Designing a minibinder against a Nocardia stercoris protein kinase

The target was a protein from Nocardia stercoris annotated as a serine/threonine protein kinase, possibly just one domain of it. The site was a patch of beta strands and their neighboring loops, with a mix of aromatic, aliphatic and charged side chains.

Target sequence: MAAAGPAEASTAWGAASVCGSGYWPLDQHSLGISTVYLAYNGSTDCVVNWLDTAHEGQRTFLGADVETAALRQDDYDFYYHYAGPVRLNAPGQCIYWGGMVGTDANHLSGNWQSGASHCN

Starting binder, a helical protein of 70 residues: MTLEEKVELAKRFLRALEEMPPEERLEAAREYAEILNEVSKSGGSAEFYILLREMWRKVREYIAEAAAAQ

Computed backbone of the complex, before any changes:
Amino acid sequence: MAAAGPAEASTAWGAASVCGSGYWPLDQHSLGISTVYLAYNGSTDCVVNWLDTAHEGQRTFLGADVETAALRQDDYDFYYHYAGPVRLNAPGQCIYWGGMVGTDANHLSGNWQSGASHCN
Amino acid sequence: MTLEEKVELAKRFLRALEEMPPEERLEAAREYAEILNEVSKSGGSAEFYILLREMWRKVREYIAEAAAAQ
């Protein structure tokens, strides 16, 4: 069996590091040219949307978001590496996390948001 | 559609709130607040998808408020 590519495995922990001390990777979802990473520290959820190796360093439209039933945090702009971190402290609530990626402002190549998840 | 056109859309939503019955204004205001928050974060046509996510938050808030009103 092949392990996850070095960049992907490294990027999951890179995303957790960007989120802050004590975060670990919890989940991820590919958008094709980027991957949305969900990290968690035991109380706070954090989302980072990171470009794949082929596109990292190119100015790209990227967004990361995290919502509960009551709150939303997001970070959308043209970035060279990743969007985020965005964080919500939502004990006992479900979150909805996701992101977007596009080669320019008019063409999204990836767009995804989770269903209700991590309802702890 | 330009970034400025999206701002004008936000203004139209504000106008719509003022023109609707007061009892409907609370629900609509939460929707408009979600959309405005989205607009203020960045510009571009991808805001289209941000509006879509505002609709999701609206639905969540709607459900929560309906449950509380019982």

Every structure and outcome I describe here was predicted by computer, and none was measured in an experiment.

The starting binder met the target through its third helix. Its A46 rested on target F61, its Y49 on M100 and N111, and its R60 on A69 and Y96. Binder R53 lay against Q113, formed a salt bridge with D65 and hydrogen-bonded to Y76, but also sat near the like charge of R72. Edits always refer to the binder, and each mutant was compared with the parent sequence, meaning the best design up to that point.

Mutant 1 combined K41->E and R57->M, which were predicted to be unfavorable for binding. Binder K41, in the second helix, had no lasting contact, and R57, in the third, only grazed target R72. The mutant could not be placed reliably on the target, and such sparse contacts did not explain why.

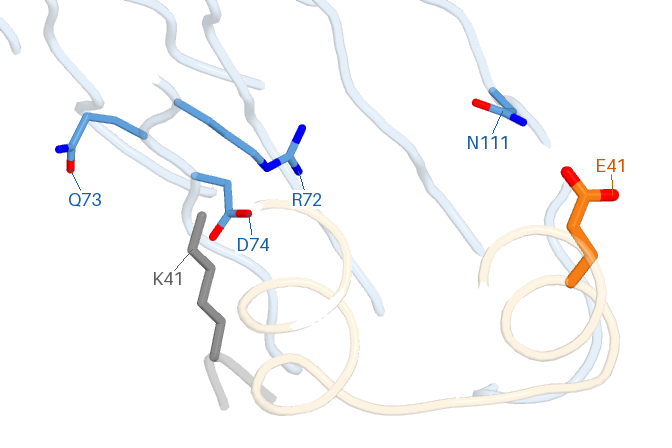
K41->E laid onto the parent's pose, with the old side chain gray, the new one orange, and target R72, Q73, D74 and N111 blue. Only one of the repeated predictions is pictured each time, with dashes for its possible hydrogen bonds; the text counts only contacts that most of the models share.

In mutant 2, with A46->G and Y49->D, the predicted interaction was weakened. No dependable pose emerged. Glycine removed the methyl group that had met target F61, and aspartate put a charge where a ring had covered M100. Either could have cost nonpolar contact.

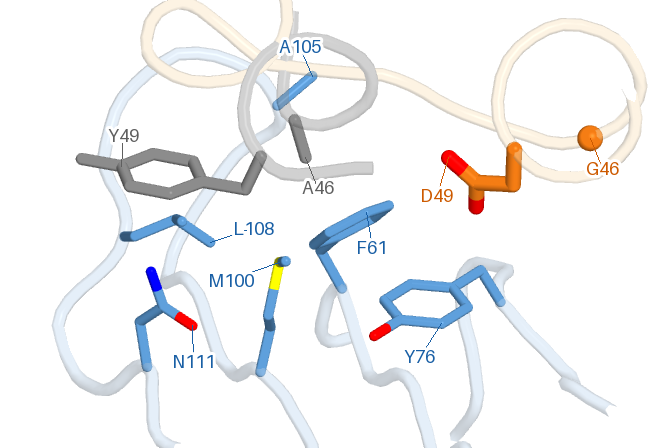
Y49->D and A46->G laid onto the parent's pose, near target F61, M100 and N111.

Mutant 3 carried Y32->G, Y49->K, W56->L and A67->E, and my guess from the prediction was that they weakened binding. Its placement was uncertain. Of these binder residues, only Y49 had much contact, while W56 brushed target Q113. Lysine may have been a poor substitute for the ring over M100, though glycine could also have loosened the second helix.

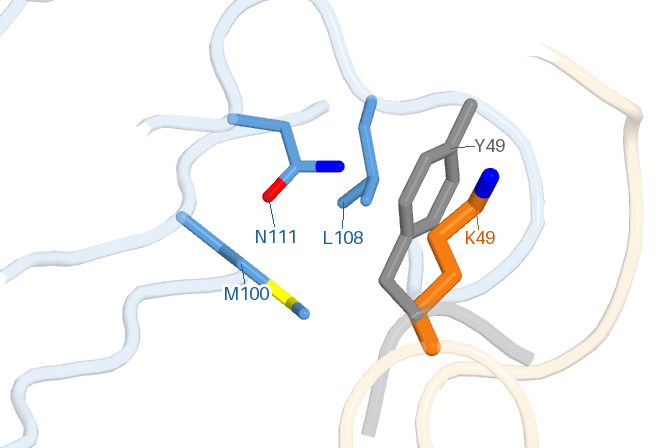
Y49->K, with target M100, L108 and N111.

Mutant 4 brought together N37->Q, R53->N and A67->E, a set computed to be unfavorable for binding. Binder positions 37 and 67 had no regular partners. Asparagine could not reproduce the salt bridge from R53 to target D65, but with no trustworthy pose I could not tell whether that was the cause.

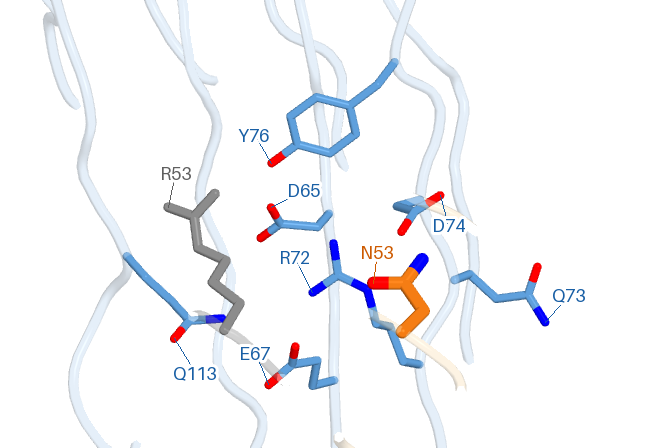
R53->N laid onto the parent's pose, near target D65, R72, Y76 and Q113.

In mutant 5, with G44->Q, R57->S and E61->K, the modelled interaction was weakened. The three binder residues had only skimmed target A105, R72 and A69, respectively, and the new arrangement was unresolved. G44 sat in the loop before the third helix, where glycine's flexibility may have mattered.

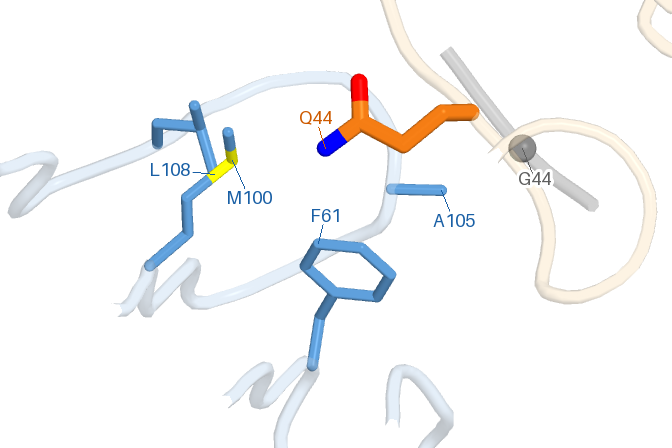
G44->Q laid onto the parent's pose, near target F61, M100, A105 and L108.

Mutant 6 carried S42->R, R53->M, R60->Q and E61->H, which I expected from the prediction to weaken binding. It found no clear position on the target. Both of the binder's well-engaged arginines were gone, so the charge pairing with target D65 and the contact with A69 and Y96 were at risk together.

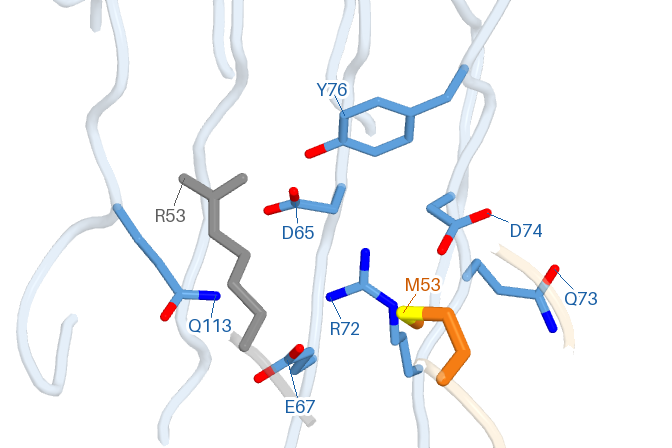
R53->M laid onto the parent's pose, near target D65, R72 and Y76.

Mutant 7 combined S45->Q, I50->Y, R53->M and R57->D, and these were predicted to be unfavorable for binding. Binder S45 and I50 had no persistent contacts, and the mutant's pose was unreliable. Removing two arginines and adding an aspartate plausibly made the third helix a poorer match for target D65 and E67.

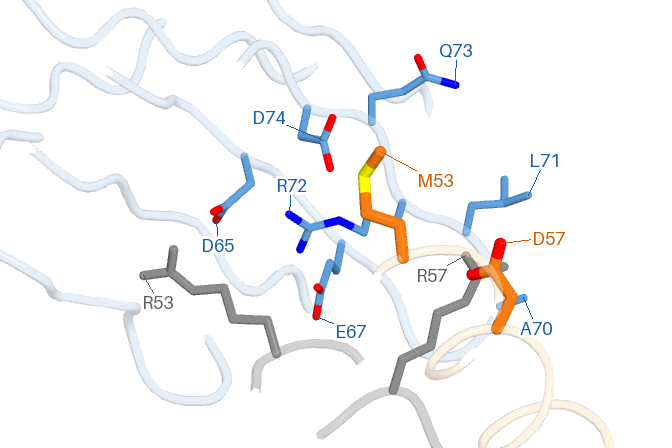
R53->M and R57->D laid onto the parent's pose, near target D65, E67 and R72.

In mutant 8, with K41->V, S45->T, R53->I and R60->F, the computed interaction was weakened. No convincing complex formed. Binder positions 41 and 45 had been free of steady contact, but the other edits put greasy side chains opposite partly polar surface, including target D65 and Y96. The starting design therefore remained the parent sequence.

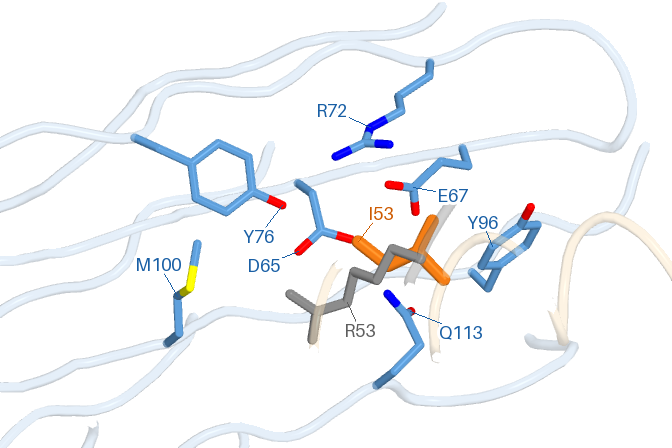
R53->I, with target D65, E67, R72, Y76 and Q113.

Mutant 9 carried Y49->F, R53->N and E61->Q, and my reading of the prediction was that they greatly strengthened binding. The binder shifted on the target. Its F49 kept M100 and N111 and added L108, a nonpolar neighbor that might suit a ring without a hydroxyl. N53 gave up the D65 salt bridge, but also removed a positive charge beside target R72. Binder Q61 lightly touched A69 and A70, while the unedited R57 gained a salt bridge to target E67 and contact with A69. R53->N had also appeared in mutant 4, so its effect seemed to depend on its companions. All three edits were carried forward.

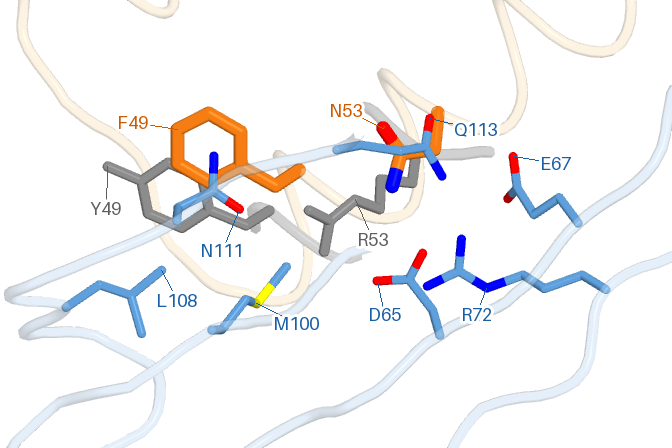
R53->N and Y49->F, with target D65, E67, R72, M100, L108 and N111.

Mutant 10 paired N37->Q with L52->F, which was predicted to be unfavorable for binding. Neither binder position held on to the target before or after, so the contacts offered no explanation. The larger ring may have disturbed the binder's own packing.

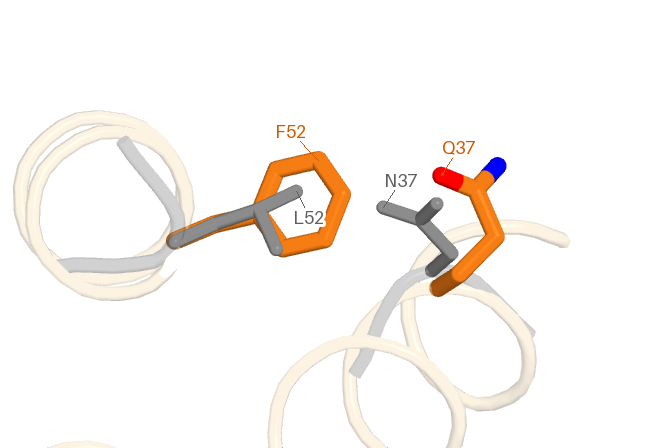
N37->Q and L52->F, with no target residue close enough to draw.

In mutant 11, with F13->Y, N37->Q, K41->E and A67->E, the predicted interaction was strengthened. None of these positions, spread over all three binder helices, had stable target contact in either design. The benefit may have come through overall charge or helix stability, but no single edit could be credited. This became the parent sequence.

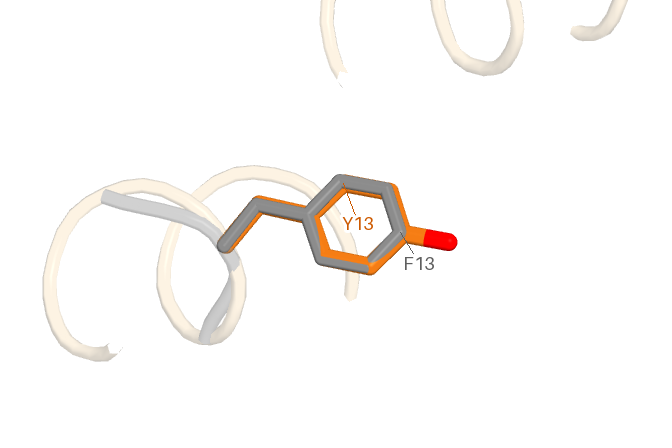
F13->Y, with no target residue close enough to draw.

Mutant 12 carried L3->Y, S45->R, N53->E and R60->L, and my guess from the modelling was that they greatly weakened binding. It had no credible pose. Binder L3 and S45 had both leaned on target N106, and R60 had by now formed a salt bridge with target E67. Leucine could not keep that bridge, and glutamate at 53 would have brought negative charge toward the acidic D65 and E67.

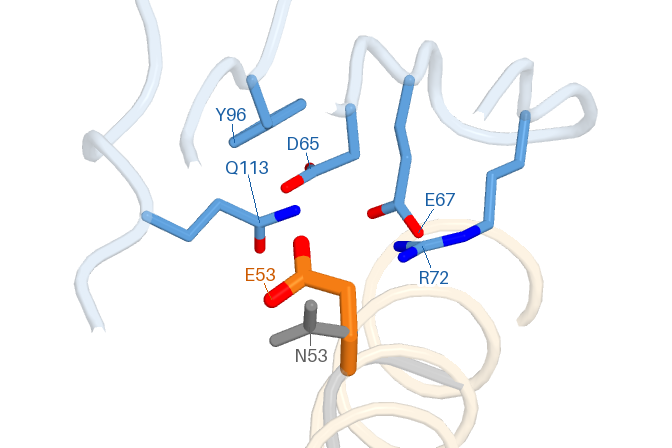
N53->E laid onto the parent's pose, near target D65, E67 and R72.

Mutant 13 paired F48->E with W56->A, which was computed to be favorable for binding. Neither third-helix position had lasting target contact, before or after, yet the interface changed. The second helix engaged, with binder Q37 hydrogen-bonding to the backbone of target Q113, the S40 backbone bonding to N111, and E41 settling against W112. Binder L3 and S45 left N106, and F49 left L108. Removing two bulky rings may have let the helices sit differently. Both edits joined the parent sequence.

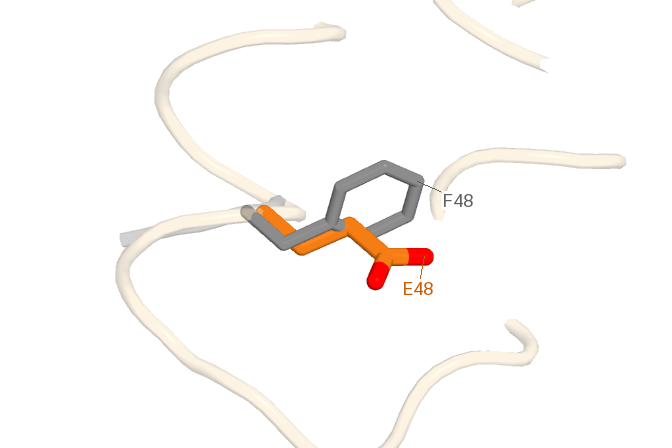
F48->E, with no target residue close enough to draw.

In mutant 14, with E41->P, A46->V and A64->V, the modelled interaction was greatly weakened. Binder V46 kept alanine's contacts and added target Y76, while V64 lost a faint touch on A69. P41 lost both W112 and the hydrogen bond to the Q113 backbone. Binder Q37, S40 and G44 lost hydrogen bonds too, and new contacts nearby evidently did not compensate. Proline, which disrupts helices, was my main suspect.

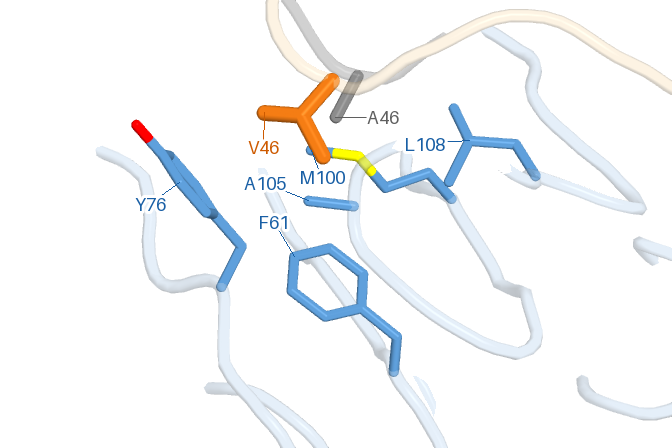
A46->V, with target F61, Y76, M100, A105 and L108.

Mutant 15 carried E41->L, I50->L and R60->E, which I expected from the prediction to weaken binding greatly. The pose moved. Binder L50 still met target Y76, but L41 lost W112 and Q113 and only grazed S109. E60 retained Y96 while losing A69, the hydrogen bond to Q113 and the salt bridge to target E67, which it would now be likely to repel.

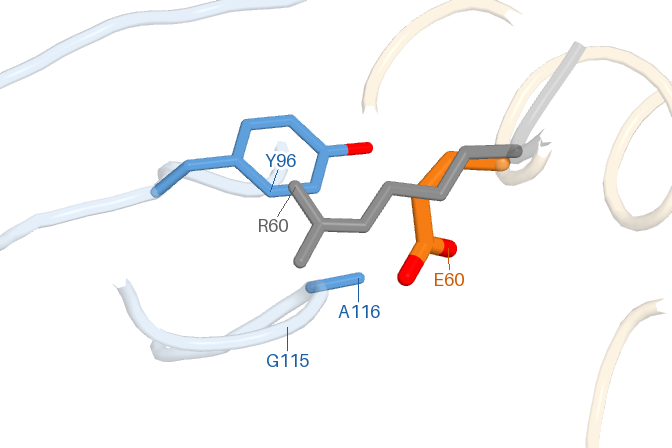
R60->E, with the old binder laid onto the new pose, near target Y96, G115 and A116.

Mutant 16 combined Q37->N, F49->Q and A64->V, a set predicted to be unfavorable for binding. The shorter N37 lost the hydrogen bond to the target's Q113 backbone. Q49 kept M100 and N111 but no longer covered W112 and Q113, and V64 still brushed A69. Binder S40 and E41 also lost their holds, which suggested that reach at 37 or a broad ring at 49 helped seat the second helix.

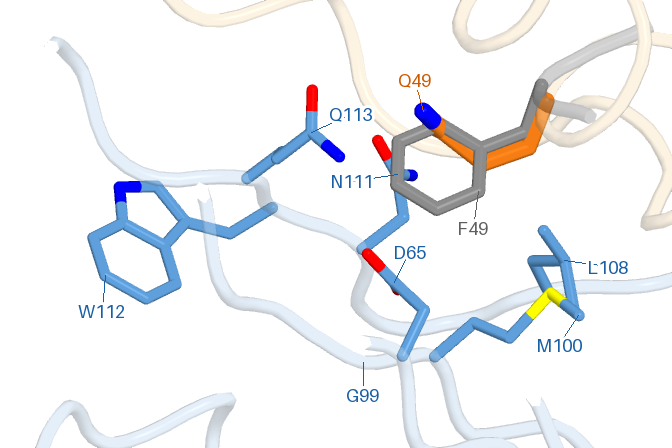
F49->Q, with target M100, N111, W112 and Q113.

In mutant 17, with E41->K, N53->R and Q61->E, the computed interaction was greatly weakened. These edits restored three starting residues, and the pose became uncertain. In the parent sequence, E41 had engaged target W112 and Q113, N53 had hydrogen-bonded to R72, and Q61 to the A69 backbone. Arginine at 53 would have replaced a hydrogen-bond acceptor with a charge that repels R72.

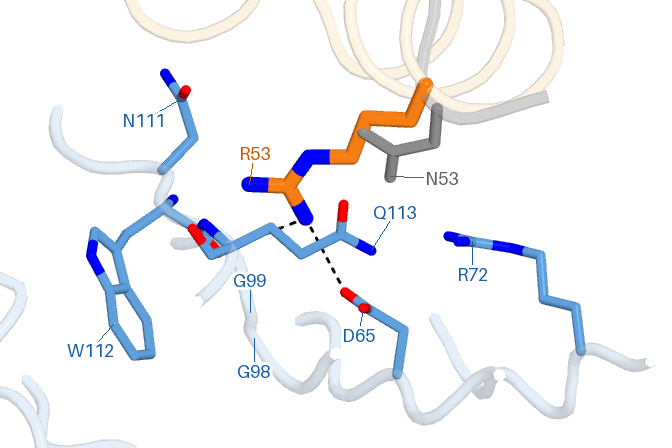
N53->R, with target D65, R72 and Q113.

The best design overall was mutant 13, which included the edits from mutants 9 and 11. It was predicted to bind far better than the start, with a confidently modelled interface.

Final sequence: MTLEEKVELAKRYLRALEEMPPEERLEAAREYAEILQEVSESGGSAEEFILLNEMARKVRQYIAEAEAAQ

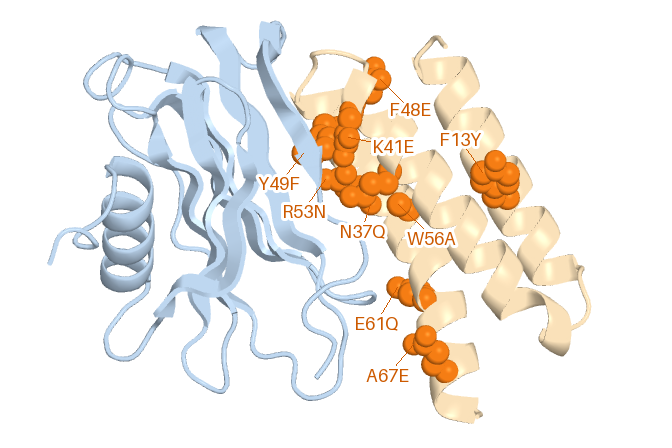
The whole final complex, with the target pale blue, the binder pale orange and side chains that differ from the start as orange spheres.

So what did this target want? Edits always came in groups, so each preference was an inference. On the binder's third helix, the predictions favored a small alanine at 46 against target F61, M100 and A105, phenylalanine at 49 across M100 and N111 to Q113, and an aliphatic side chain at 50 against Y76. Farther along, they favored neutral amides at 53 and 61, bonding to target R72 and the A69 backbone, and arginines at 57 and 60, both pairing with target E67.

On the second helix and its loop, they favored binder Q37 and E41 reaching the target's Q113 backbone, with the backbones of S40 and G44 free to bond to N111 and to H107 and L108. The best design also did without large rings at 48 and 56. The predictions argued against charged or small polar side chains at 49, proline or greasy residues at 41, a charge at 53, and giving up either arginine facing target E67.